# Designing a minibinder against a FeoA-like domain

This site posed a mixed chemical problem: its hydrophobic side chains lay among lysines and arginines, on a surface of both helices and strands. A binder had to cover the greasy parts while accommodating charges and backbone groups that would otherwise bond to water.

The target was the ferrous iron transporter FeoA-like domain-containing protein from Chromatiaceae, and the binder was a 73-residue miniprotein. All structures and binding effects were computed, not measured.

Target sequence: MDQRVSTSLTLAQLPVGACAVVTRIVGGHELHRKLRGLGIRLGTELRVEHRRGSGLVVSAGNTRIALGGGIVEKLTVSRLDQPS

Starting binder: SEAEKELLLKLLDLANEFPGVILEYEDPSGKAFYVLLPEIDDPEVEKTPEFKEREAKARKRFEEIIEEFRKQQ

Computed backbone of the complex, before any changes:
Amino acid sequence: MDQRVSTSLTLAQLPVGACAVVTRIVGGHELHRKLRGLGIRLGTELRVEHRRGSGLVVSAGNTRIALGGGIVEKLTVSRLDQPS
Amino acid sequence: SEAEKELLLKLLDLANEFPGVILEYEDPSGKAFYVLLPEIDDPEVEKTPEFKEREAKARKRFEEIIEEFRKQQ
């Protein structure tokens, strides 16, 4: 039996190499618009490529996006690469 | 690739140094590299001369980093 409890994670909590889908963006209209312009919205699949300091580099398809620490705490995700 | 990793880490350093600035580059092959950190989600801050100067500085640094990467291709 799979015992894993479903939990909400922020993008900031993911290790390098993790894949996840965006489930919530916490912020105002400008943040949502800016992220949507970069291809990040509810349902977007991201992979964490690199971490340095409080920020992350993620990929969405062929796009690479450098996100600073303030942003990575505002994206709620559901992790895709945790089989157990 | 080591060169792409170096590029992306330099962009991440830039994103951490210049919060609230969005920068965009689309590589001719269809890759795009962005610096995005609106730690400040406040349109009043984006109107200030201080932010505009910071944005110009960040853009100059970004373009230099991208150009150096392109020369290594």

Each round mutated the best design so far, called the parent sequence, and was compared with it. Residues belong to the binder unless labelled as the target's.

## Round 1

The mutations were L to V at position 11, Y to L at position 34 and E to Q at position 46. This variant was expected to be a weaker binder.

On strand 2, Y34 had rested against target L38, T63 and I65 and made backbone hydrogen bonds to target R64 and A66. Leucine held none of these. Neutralizing E46 in helix 2 removed a salt bridge to target K34, while position 11 remained marginal. Either loss could have mattered.

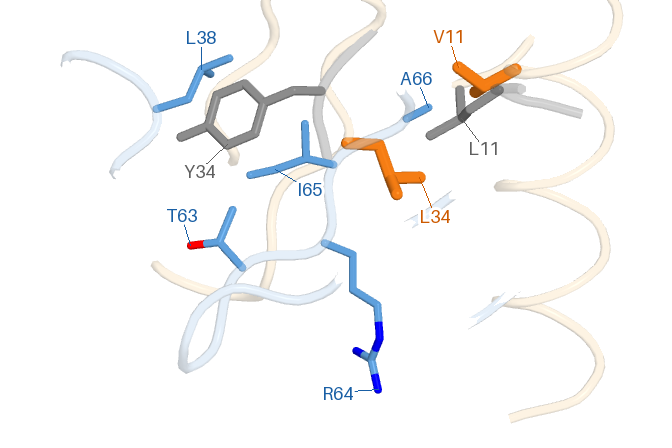
Y to L at position 34 and L to V at position 11 near target L38, T63, I65 and A66, with old side chains gray, new ones orange and target residues blue. The close-ups each come from a single predicted structure, whose polar contacts are dashed; the text follows the consensus of the predictions, so the two can differ.

## Round 2

Changing E to Q at position 24, D to I at position 27 and P to L at position 28 gave what was expected to be a much stronger binder.

On strand 1, E24 had only grazed target L38. Q24 lay against target L38, T63 and I65 and hydrogen-bonded to T63, plausibly because a neutral amide is easier to bury than a carboxylate. Two previously idle loop positions also engaged: I27 met target N62 and R64, with a backbone hydrogen bond to N62, and L28 touched that same asparagine.

The binder shifted, moving I22 from target K34 onto target L38, L67 and I71. The three mutations shared the credit and were carried forward.

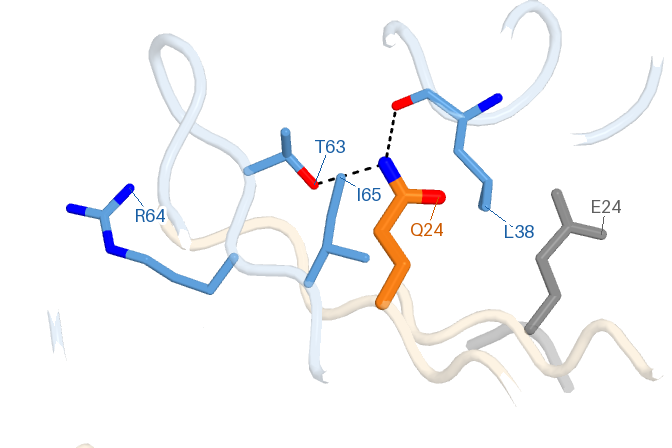
E to Q at position 24 near target L38, T63, R64 and I65, with the old binder overlaid on the new pose.

## Round 3

With L to V at position 12 and I to H at position 27, the design was expected to be a weaker binder.

L12 in helix 1 had spanned target R52, G55, L56, V57 and A66, but the shorter valine missed L56 and V57. H27 lost the contacts with target N62 and R64, and the pose moved. Both changes plausibly reduced nonpolar burial.

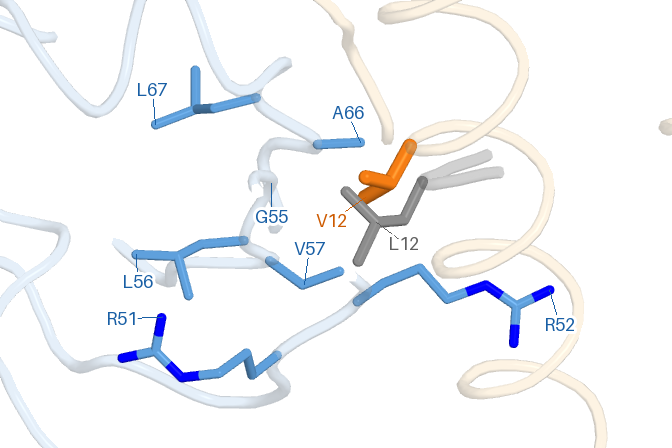
L to V at position 12 near target R52, G55, L56, V57 and A66.

## Round 4

Next came L to W at position 9 and Q to L at position 24, together expected to make a far weaker binder.

Where L9 in helix 1 had touched target H50 and R52, tryptophan kept only R52. L24 still met target T63 and I65 but lost target L38 and could not hydrogen-bond to T63. This suggested that position 24 needed more than a lack of charge, although W9 may have contributed.

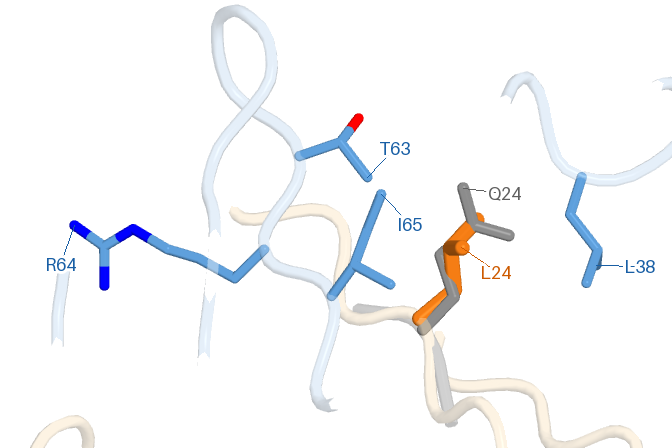
Q to L at position 24 near target L38, T63, R64 and I65.

## Round 5

The pair Q to E at position 24 and L to P at position 28 was expected to yield a much weaker binder.

Both restored starting residues lacked stable contacts, and the binder shifted, returning I22 to target K34. I27 was still present, so it apparently could not sustain the round 2 gain alone.

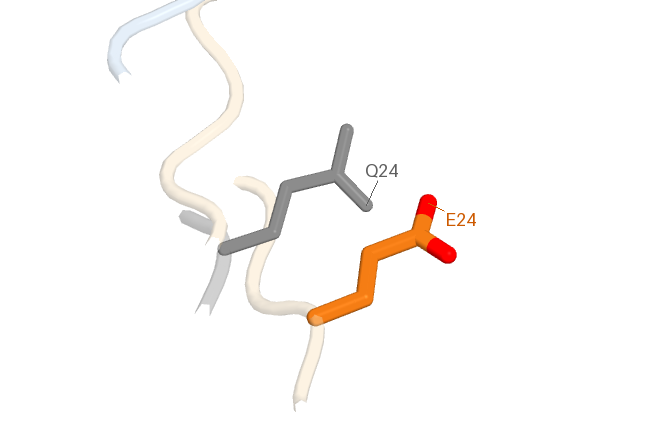
Q to E at position 24, with the old binder overlaid on the new pose and no target residue near enough to draw.

## Round 6

A single mutation, D to R at position 13, produced what was expected to be a far weaker binder.

D13 in helix 1 had formed a salt bridge with target R52. Arginine made no lasting contact, and nearby L8, L9 and L12 each lost some packing. Putting a positive charge beside a target arginine probably loosened the helix.

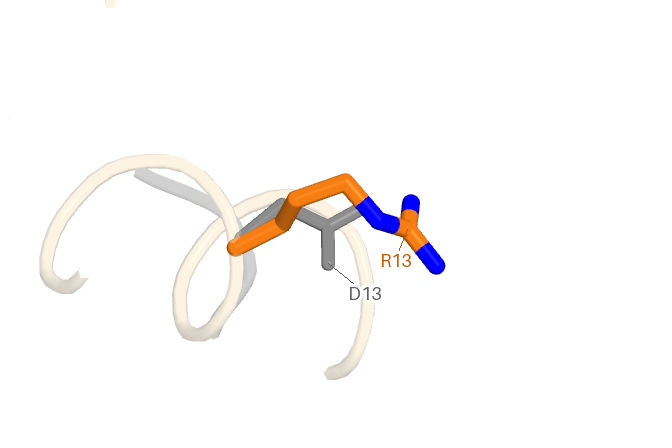
D to R at position 13, with the old binder overlaid on the new pose and no target residue near enough to draw.

## Round 7

After V to T at position 21, the design was expected to be a much weaker binder.

V21 on strand 1 had merely brushed target A66 and G68, and threonine made no stable contact. L36 also lost a backbone hydrogen bond to target K34. These small changes did not explain so large a drop, though a hydroxyl might have disturbed the binder's own packing.

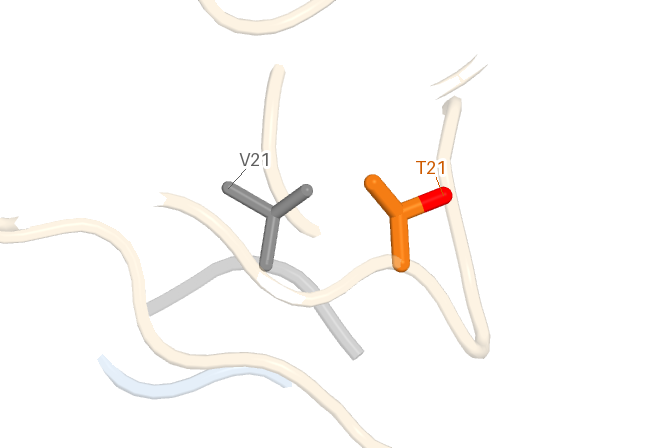
V to T at position 21, with the old binder overlaid on the new pose and no target residue near enough to draw.

## Round 8

The mutation L to V at position 37 was expected to make a stronger binder.

This loop residue touched target L31 and K34 both before and after. The smaller side chain may have fitted more comfortably against the target helix, but the contacts offered no explanation. V37 joined the parent sequence.

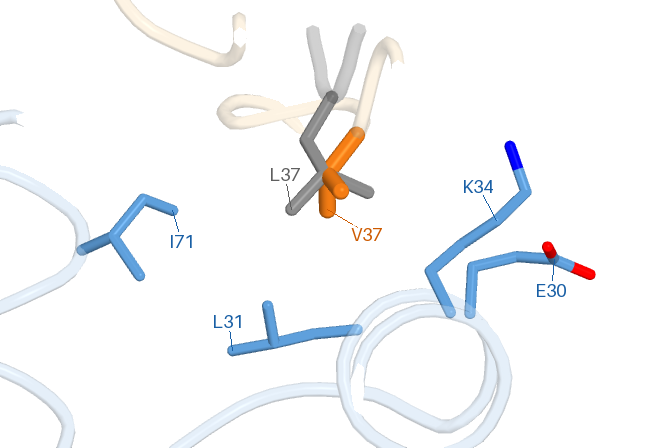
L to V at position 37 near target E30, L31, K34 and I71.

## Round 9

Combining L to F at position 12 with L to I at position 23 left a design expected to be a far weaker binder.

No reliable bound arrangement emerged. Phenylalanine may have crowded the snug site around target G55 and V57, or isoleucine may have disturbed strand 1, where L23 had made a backbone hydrogen bond to target A66.

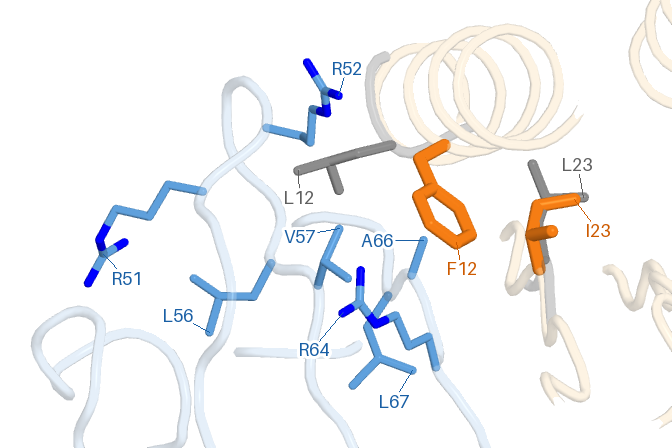
L to F at position 12 and L to I at position 23 near target R52, L56, V57 and A66.

## Round 10

A much weaker binder was expected from D to S at position 13 with E to K at position 39.

Again the binder could not be placed with confidence. Serine removed the charge that had paired with target R52, while lysine put a positive charge in a loop that had skimmed target K74. Both plausibly suited this basic surface poorly.

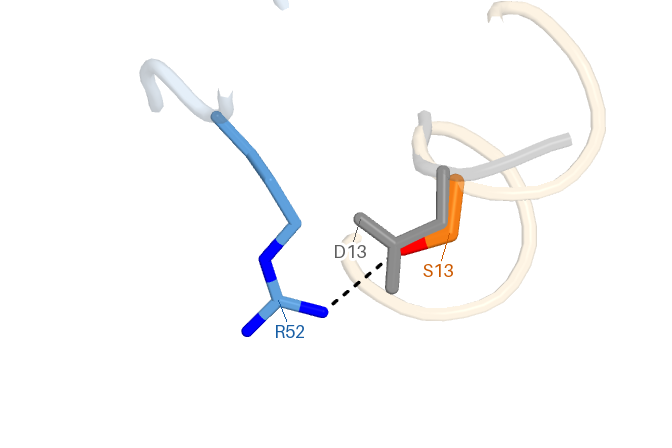
D to S at position 13 near target R52.

## Round 11

The variant with L to M at position 12 and N to D at position 16 was expected to be a far weaker binder.

Methionine reached target H50 and R51 but left target G55 and A66. N16 in helix 1 had hydrogen-bonded to the backbone of target R52 and G55, whereas aspartate bonded to target S54 and G55. Q24 also lost its bond to target T63. Since aspartate cannot donate hydrogen bonds as asparagine does, the new contacts may have been poor substitutes.

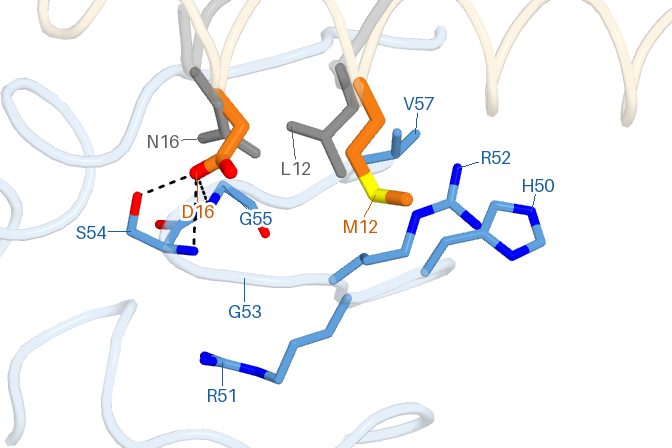
L to M at position 12 and N to D at position 16 near target H50, R51, R52, S54 and G55.

## Round 12

With L to M at position 8, the design was expected to be about as strong a binder as the parent sequence.

This helix 1 residue kept target V57 and R64 and exchanged target H50 for I65 and A66, apparently an even trade. Leucine was retained.

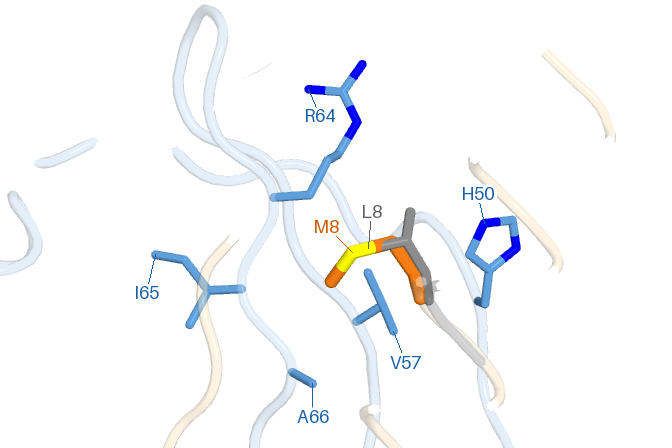
L to M at position 8 near target H50, V57, R64, I65 and A66.

## Round 13

Together, E to D at position 26 and E to S at position 39 were expected to give a stronger binder.

On strand 1, either acid only grazed target N62 and T63. S39 gave up a faint contact with target G70 and K74, while neighbouring I40 settled against that lysine. The new packing may have helped, but neither mutation was tested alone. Both entered the parent sequence.

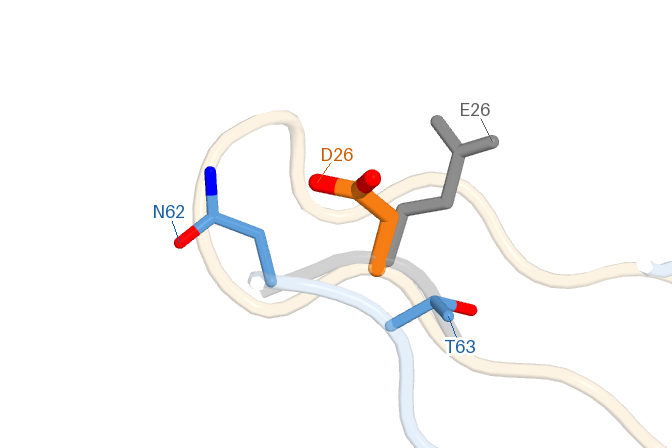
E to D at position 26 near target N62 and T63.

## Round 14

This round changed L to F at position 23, D to Q at position 26 and Y to F at position 34. The result was expected to be a much weaker binder.

F23 kept the backbone bond to target A66 and added packing there, Q26 leaned on target T63, and position 34, by now off the interface, stayed there. L9 lost a backbone hydrogen bond to target R52, which hardly accounted for the size of the drop.

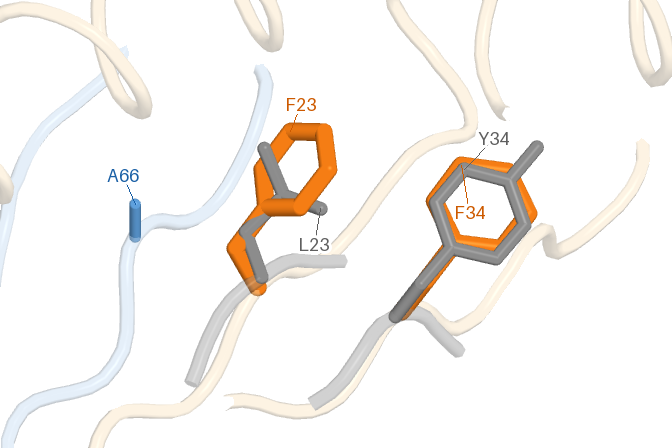
L to F at position 23 and Y to F at position 34, with target A66.

## Round 15

D to Q at position 26, paired with S to V at position 39, was expected to make a far weaker binder.

Q26 again met target T63, and V39 reached target I71. However, the binder shifted, breaking the hydrogen bonds from Q24 to target T63 and from L9 to target R52. Appearing here and in round 14 made Q26 a suspect, though it was never isolated.

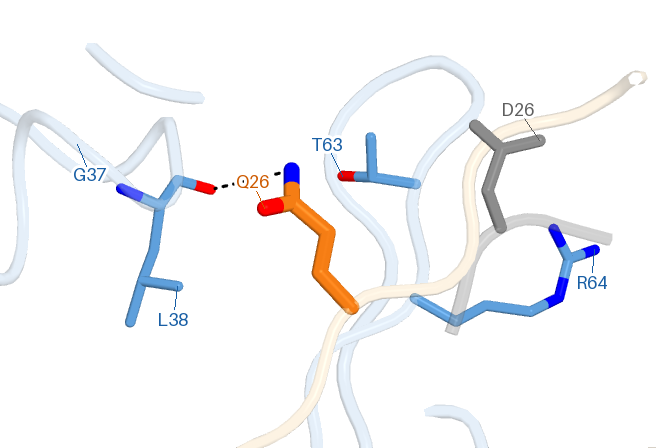
D to Q at position 26 near target L38, T63 and R64, with the old binder overlaid on the new pose.

## Round 16

On its own, L to F at position 23 was expected to give a weaker binder.

The backbone bond to target A66 survived, but Q24 now touched target T63 without hydrogen-bonding. The ring may have nudged strand 1. The milder drop suggested that the other mutations in round 14 had added to the cost.

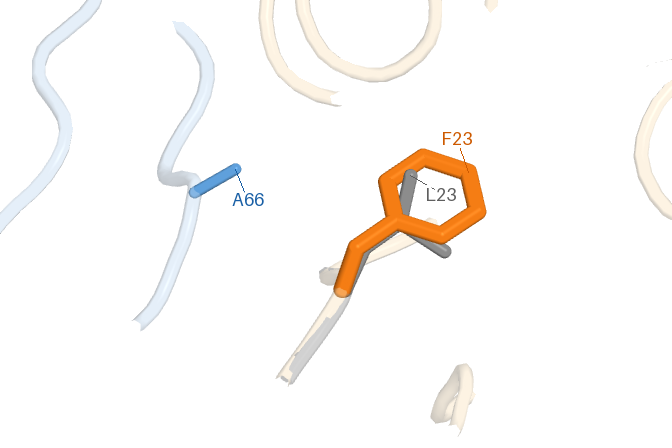
L to F at position 23 near target A66.

## Round 17

The design carrying A to P at position 32 was expected to be a much weaker binder.

Neither residue held a contact with the target. Proline lacks a backbone NH and probably distorted strand 2. The pose moved, and although E46 regained its salt bridge to target K34, I22 came off target L38 and L67.

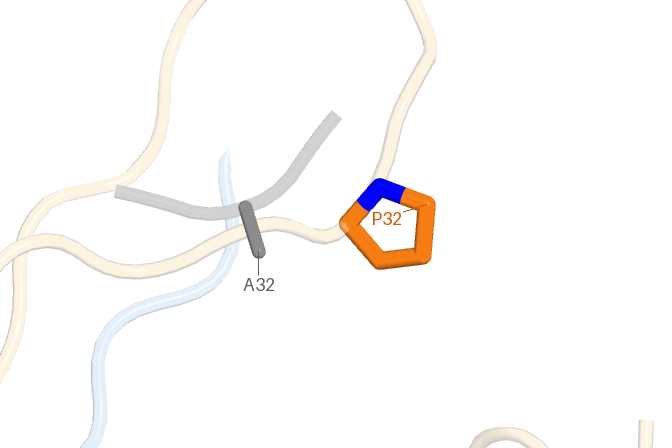
A to P at position 32, with the old binder overlaid on the new pose and no target residue near enough to draw.

## The resulting design

The best design came from round 13 and carried Q24, D26, I27, L28, V37 and S39. It had a confidently modelled interface and was expected to be a far stronger binder than the starting sequence.

Final binder: SEAEKELLLKLLDLANEFPGVILQYDILSGKAFYVLVPSIDDPEVEKTPEFKEREAKARKRFEEIIEEFRKQQ

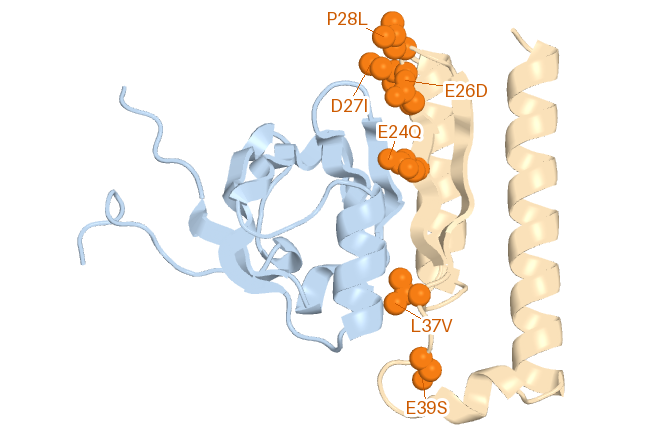
The whole final complex, with the target pale blue, the binder pale orange and side chains that differ from the start as orange spheres.

## What this target wants from a binder

On helix 1, the predictions favored leucines at positions 9 and 12 and either leucine or methionine at 8, covering the target strands around H50 and V57. Beside these, they favored an acid at 13 for target R52 and an amide at 16 for the target backbone.

Along strand 1 and the next loop, they favored backbone pairing through L23, Y25 and I27 with target A66, R64 and N62. I22 covered target L38, L67 and I71, neutral Q24 hydrogen-bonded to target T63, and nonpolar I27 and L28 met target N62. Farther along, compact V37 suited target L31 and K34, and I40 rested on target K74.

The predictions argued against a positive charge at 13, threonine at 21, phenylalanine at 23 and proline at 32. Evidence from combined mutations also discouraged replacing L12 or Q24, or placing glutamine at 26. Added contacts often failed to help when existing hydrogen bonds were lost.